A nanobody and its variants against a DUF3303 protein

Our starting design was a nanobody whose binding loops lay across a helix, a loop and a strand of a DUF3303 domain-containing protein from Actinomycetes. Every structure and effect on binding here was computed, not measured.

The target sequence: MKYVLQWTTRSRGSGQENLATMKRSLEVFSKWTPSATMLQFVSRVDGRGGFAVAETDDPTALAKDCAIFSPFLDFELYPVLDIQEGAATLQAAVDYNESR

The starting nanobody: EVKLVESGGGLVQPGGSLRLSCAASGFTGILLRMAWYRQTPGKQRDLVADISFILIAKYGDSVKGRFTISRDNTKNTVYLQMNSLKPEDTAVYYCTARELRGRSPDPILYSWGQGTQVTVSS

Folding the sequences together gives this model.
């Protein structure tokens, strides 16, 4: 199943505290093994967060990944469908409602 | 294909110095960590030094204070400066890299060089 992840950096301290947090998060990232296939993995140009498209059959492993970075990042996670699957779901709902 | 090429090994007297180099090429992602391991015949490989892409270094206890790992990200090269060498430092030294690759079911690739011999003897 595919997921879209959006995260933002947690930056509520002094400049020195935020820099230390940044360094720690990058060191964690350097040791981290993603639990999912990362189809897209990008950071915002303004440095305040990023986005990923991840594919996995193990949402618990994906949750563990988010938890690993949760001291540094706030996540929003969206389970998603490919557009053809989404369209088929809407057509099924139309059919249901038209049958009464 | 990732290729790691070590150089700088050789024969040196106790108390001497050597500098190992390892150049990385052929990677498609980010070299998150690079490291040096060493192995003597019949023993497990031991971590000598490890350095992250943000230049945070870690050392094995037996080499702290004598060895220094450094990394040049513009050349994708890691170095090991070995000072105050002892006979027990005699080993094959291997360069390693931990790469994060995108668009792969196996996103982490560990690669190893061929090794370079360091011999410390009188």
């Amino acid at each position: 199943m595919k997921y879209v992840l959006q995260w933002t950096t947690r930056s509520r301290g002094s400049g020195q505290e935020n820099l230390a947090t940044m360094k720690r998060s990058l060191e964690v990232f350097s040791k981290w093994t993603p639990s999912a296939t990362m189809l897209q993995f990008v950071s915002r140009v303004d440095g305040r967060g990023g986005f990923a498209v991840a594919e996995t059959d193990d949402p618990t492993a994906l949750a563990k990944d988010c938890a690993i970075f949760s001291p540094f990042l706030d996540f929003e996670l969206y389970p998603v469908l490919d557009i053809q699957e989404g369209a088929a779901t809407l057509q099924a709902a139309v059919d249901y409602n038209e049958s009464r | 294909e990732v290729k790691l090429v070590e150089s700088g090994g050789g024969l040196v007297q106790p108390g001497g110095s050597l500098r190992l180099s390892c150049a990385a090429s052929g990677f498609t992602g980010i070299l998150l960590r690079m490291a040096w391991y060493r192995q003597t015949p019949g023993k497990q490989r031991d971590l000598v030094a490890d350095i992250s892409f943000i230049l945070i270094a870690k050392y094995g206890d037996s080499v702290k204070g004598r060895f220094t790992i450094s990394r040049d990200n513009t050349k994708n090269t890691v170095y090991l400066q070995m000072n105050s060498l002892k006979p027990e430092d005699t080993a094959v030294y291997y360069c390693t890299a931990r790469e994060l690759r995108g668009r792969s079911p196996d996103p982490i690739l560990y690669s190893w060089g061929q090794g370079t011999q360091v011999t410390v003897s009188s």

Numbering runs sequentially along each chain, without an antibody scheme. The nanobody's CDR1 and CDR2 covered the helix: Leu32, Phe53, Ile54 and Ile56 lay against it, while Arg33 formed a salt bridge and Ser52 a hydrogen bond with target Glu27. In CDR3, Arg98 hydrogen-bonded to the backbone at the helix's end, Leu100, Pro107 and Ile108 gathered around target Pro34, and Arg103 paired backbones with target Met38. Each mutant changed the nanobody and was compared with the best design so far, the reference.

The first mutant changed Arg33 to Asn, Phe53 to Arg and Pro107 to Met. Our model suggested that this hindered recognition of the target. No reliable pose emerged, but Asn could not keep the salt bridge to target Glu27, and Arg put a charge where a ring had met target Leu26 and Phe29.

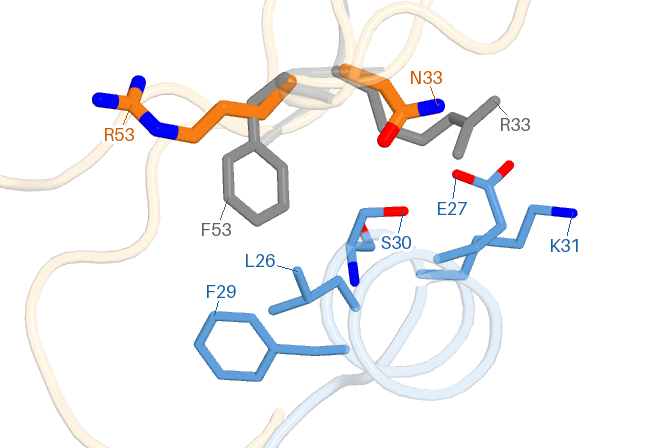
Arg33 to Asn and Phe53 to Arg are overlaid on the earlier pose, old side chains gray and new orange, with target Leu26, Glu27 and Phe29 in blue. Here and below, any dashes link polar atoms that lie close in one sampled model; the description keeps to bonds found in a majority of the models.

Next came Ser52 to His with Ile54 to Phe. Against the reference, this mutant was predicted to bind more weakly. Its placement was uncertain, though larger side chains may have crowded the target helix around Lys23, Leu26 and Glu27.

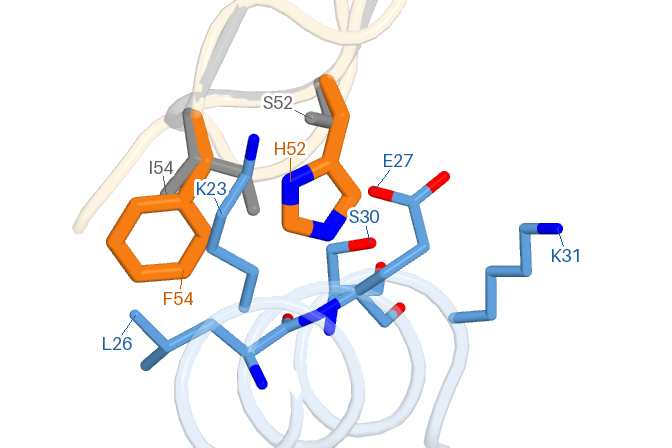
Ser52 to His and Ile54 to Phe are overlaid near target Lys23, Leu26 and Glu27.

The mutant with Leu55 to Lys and Arg103 to Gly probably bound more strongly, by our prediction. Position 55 had no steady target contact before or after. Gly103 kept the backbone hydrogen bond to target Met38 but gave up arginine's contacts with Leu39, so the contacts did not explain the gain. This became the reference.

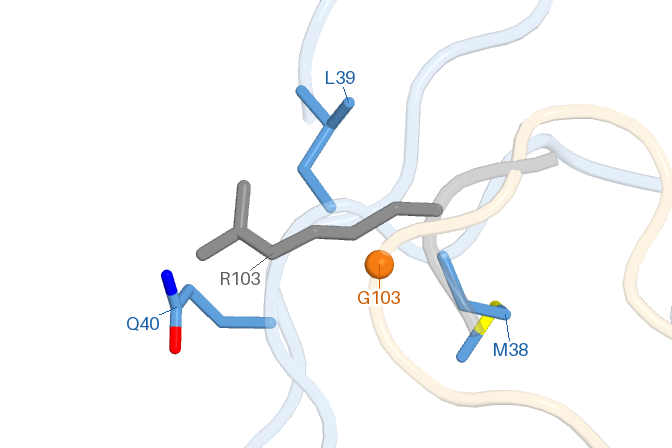
Arg103 to Gly is shown beside target Met38, Leu39 and Gln40.

With Ile54 to Asn, Leu100 to Tyr and Gly102 to Gln, interaction was expected to be disfavoured. Ile54 had rested on target Lys23 and Leu26, and Leu100 on target Phe29 and Pro34. More polar replacements may have suited these surfaces poorly, although no dependable pose confirmed it.

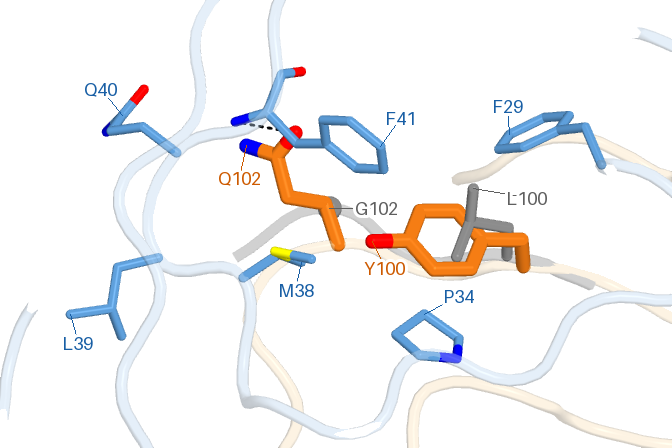
Leu100 to Tyr and Gly102 to Gln appear with target Phe29, Pro34 and Met38.

With Phe53 to His, Arg98 to Val and Pro107 to Ile in place, the modelled binder appeared to fall far short of the reference. The new contacts were unresolved, but valine's side chain could not supply arginine's hydrogen bonds to target Thr33 and the backbone from Ser30 through Trp32.

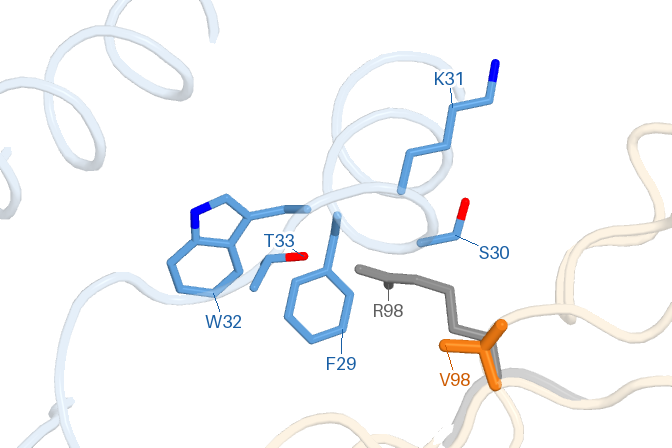
Arg98 to Val is overlaid beside target Ser30, Lys31, Trp32 and Thr33.

For Gly103 to Phe and Pro105 to Leu, computed binding came out much weaker. Gly103 had bonded to the backbone of target Met38, while Pro105 only grazed target Thr37. Replacing glycine and proline may have reshaped CDR3, but the pose was too uncertain to tell.

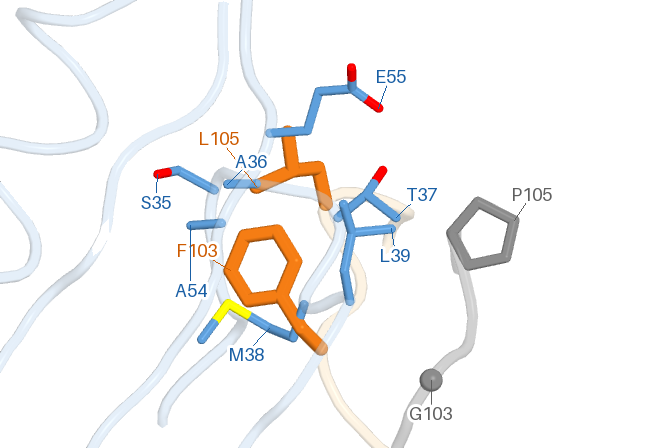
Gly103 to Phe and Pro105 to Leu are overlaid near target Thr37, Met38 and Leu39.

Our model suggested that Ile56 to Thr, Pro105 to Asp and Ile108 to Gly greatly hindered recognition. Ile56 had touched target Glu27, and Ile108 target Thr33 and Pro34. With no trustworthy pose, lost nonpolar packing was only a plausible explanation.

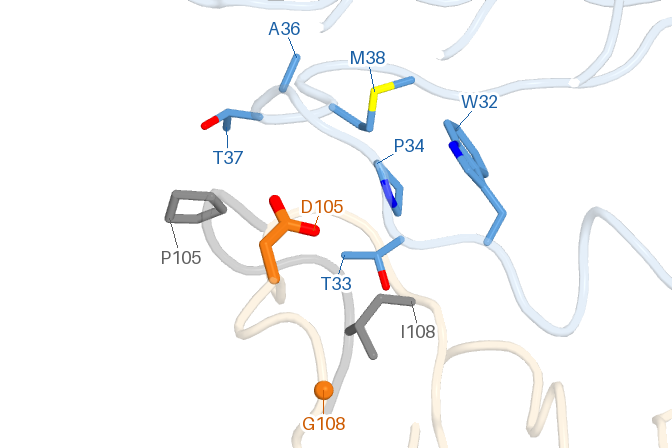
Pro105 to Asp and Ile108 to Gly are overlaid near target Thr33, Pro34 and Thr37.

Then came Leu32 to Thr, Arg33 to Gln and Ser52 to Asn. Relative to the reference, predicted binding was far weaker. The mutant could not be placed reliably, but it had altered both the packing against target Phe29 and Ser30 and the polar partners of Glu27.

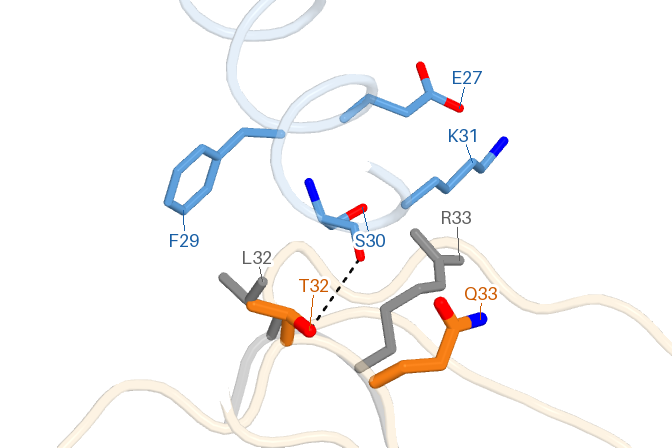
Leu32 to Thr and Arg33 to Gln appear with target Glu27, Phe29 and Ser30.

The mutant carrying Phe53 to Ile and Pro107 to Val probably bound much less strongly, according to the model. Its geometry stayed unclear. Isoleucine may have covered target Leu26, Phe29 and Ser30 less well than the ring, and valine may have disturbed the contact with target Pro34.

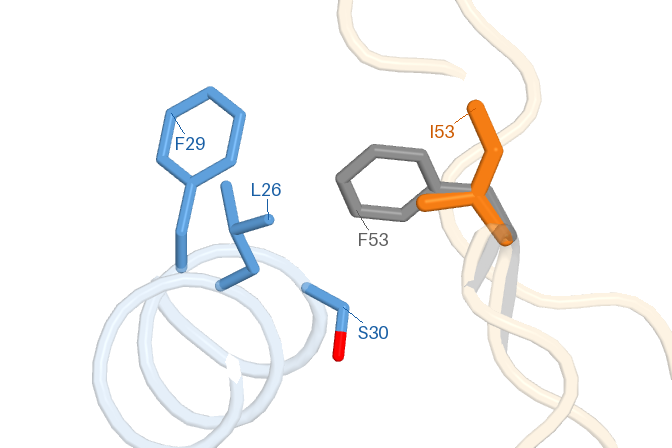
Phe53 to Ile is overlaid against target Leu26, Phe29 and Ser30.

Under Arg33 to Leu, Pro105 to Ala and Ile108 to Val, interaction was predicted to be heavily disfavoured. No convincing pose was found. Leucine could replace neither arginine's salt bridge to target Glu27 nor its hydrogen bond to Ser30, and valine offered the target loop less surface.

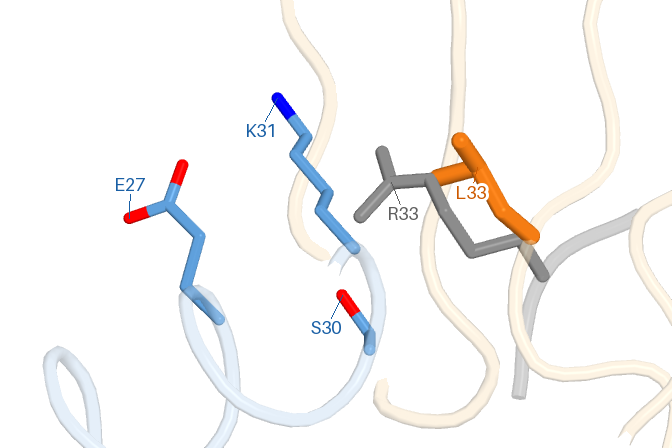
Arg33 to Leu is shown with target Glu27, Ser30 and Lys31.

With Gly102 to Leu, Pro105 to Asp and Ile108 to Gly, the modelled binder appeared to underperform the reference badly. Gly102 and Pro105 had only brushed the target strand, so losing Ile108's packing against target Thr33 and Pro34 was a suspect, though the pose was unresolved and no mutant isolated that change.

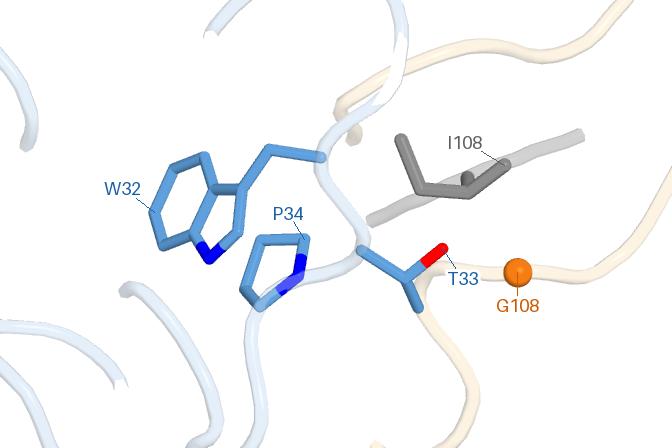
Ile108 to Gly is shown beside target Trp32, Thr33 and Pro34.

With Lys58 to Glu, Gly103 back to Arg and Pro107 to Leu, computed binding came out stronger. Lys58 had lacked a steady partner, whereas Glu58 formed a salt bridge with target Lys31, despite lying near the like-charged Glu27. Leu107 reached beyond target Pro34 to Met38 and Phe41. Arg103 only skimmed the strand, and the backbone pairing with target Met38 passed to binder Ser104. These gains apparently outweighed contacts lost by binder Phe53, Arg98 and Leu100, and this mutant became the reference.

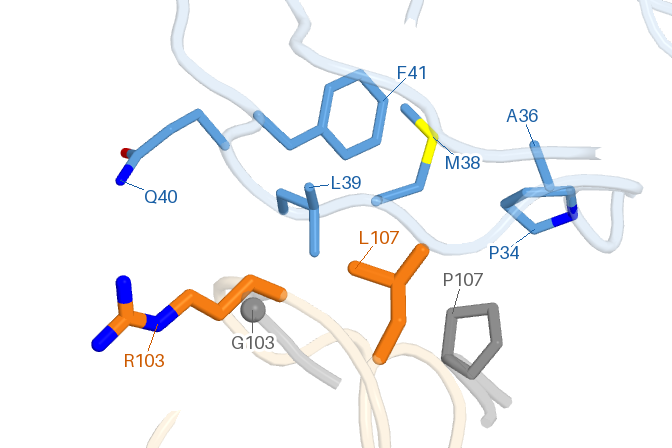
Pro107 to Leu and Gly103 to Arg appear with target Pro34, Met38 and Phe41.

Our model suggested that Arg33 to Asn, Phe53 to Met and Glu58 to Tyr severely hindered recognition. The salt bridges to target Glu27 and Lys31 disappeared, as did position 53's contact with target Leu26. New hydrogen bonds, from Tyr58 to target Glu27 and from the binder backbone to target Ser30, seemed not to compensate.

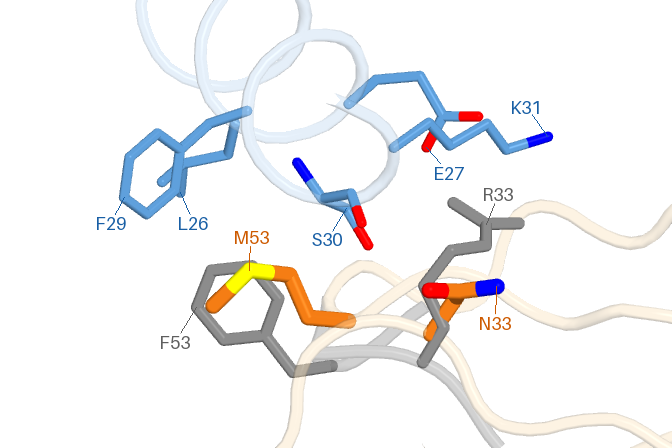
Arg33 to Asn and Phe53 to Met appear with target Leu26, Glu27 and Ser30.

Another mutant combined Arg33 to Tyr, Ser104 to Gln and Leu107 to Ile. Set against the reference, it was predicted to bind far more weakly. Its pose was unreliable, but tyrosine lacked the charge to pair with target Glu27, and the other changes may have spoiled the fit around target Met38.

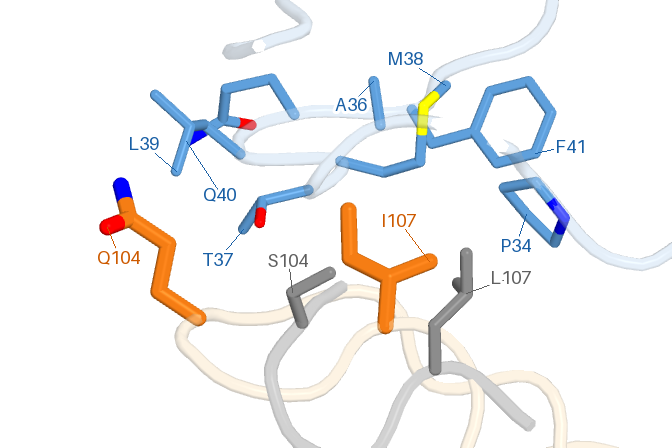
Ser104 to Gln and Leu107 to Ile appear with target Thr37, Met38 and Phe41.

The mutant with Ile30 to Phe, Gly102 to Ile and Leu107 back to Pro probably bound more strongly, by our calculation. Phe30 reached target Phe29, where isoleucine had made no steady contact. Ile102 covered target Met38 and Phe41, seemingly taking over from position 107, which now touched only Pro34. Binder Ser104 lost its bonds to target Met38, while binder Phe53, Arg98 and Leu100 regained their lost contacts. This became the reference.

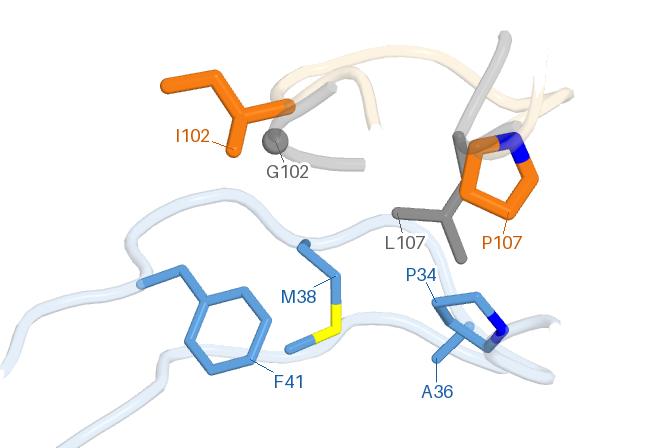
Gly102 to Ile and Leu107 to Pro appear near target Pro34, Met38 and Phe41, with the old binder laid onto the new pose.

Under Leu100 to Val, Ile102 to Val and Ile108 to Asn, interaction was expected to be strongly disfavoured. The new contacts could not be established, but shorter or more polar side chains plausibly thinned the packing over target Phe29, Pro34, Met38 and Phe41.

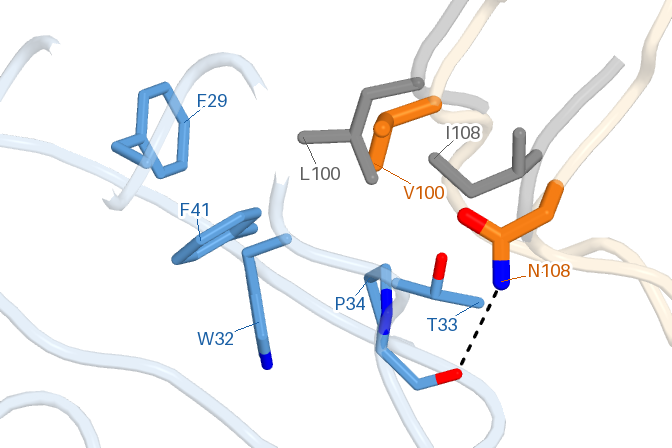
Leu100 to Val and Ile108 to Asn appear with target Phe29, Pro34 and Phe41.

The best design overall therefore carried Ile30 to Phe, Leu55 to Lys, Lys58 to Glu and Gly102 to Ile. Its predicted binding was far better than the start's, with moderate confidence in the modelled interface.

Its sequence: EVKLVESGGGLVQPGGSLRLSCAASGFTGFLLRMAWYRQTPGKQRDLVADISFIKIAEYGDSVKGRFTISRDNTKNTVYLQMNSLKPEDTAVYYCTARELRIRSPDPILYSWGQGTQVTVSS

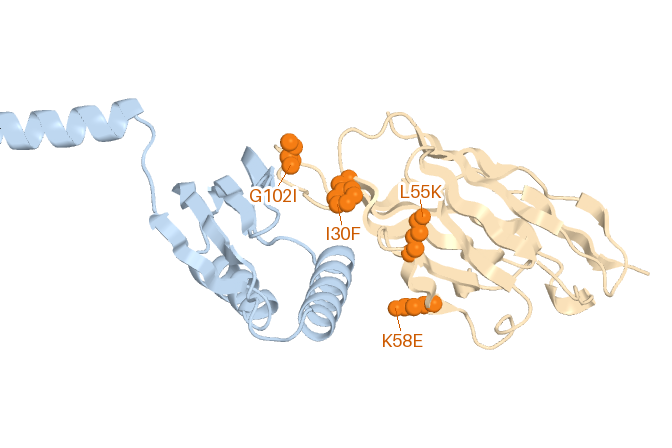
The whole complex shows the target in pale blue and the binder in pale orange, with side chains that differ from the start as orange spheres.

So what did this target want? Changes always came in groups, so the lessons for single positions remained inferences. Along the helix, the predictions favoured complementary polar groups: binder Arg33 and Ser52 facing target Glu27, binder Glu58 facing target Lys31, and binder Arg98 bonding to the backbone at the helix's end. Beside these, they favoured aromatic rings at binder positions 30 and 53, with Leu32 and Ile54, over the target's Leu26 and Phe29 patch.

Across target Pro34, Met38 and Phe41, they favoured sizeable nonpolar side chains at binder positions 100 and 108, with either Ile102 or Leu107 reaching the strand, and a CDR3 backbone hydrogen bond to Met38. They argued against combinations that removed Arg33 or Arg98, replaced Phe53, enlarged positions 52 and 54, or trimmed the nonpolar side chains of CDR3.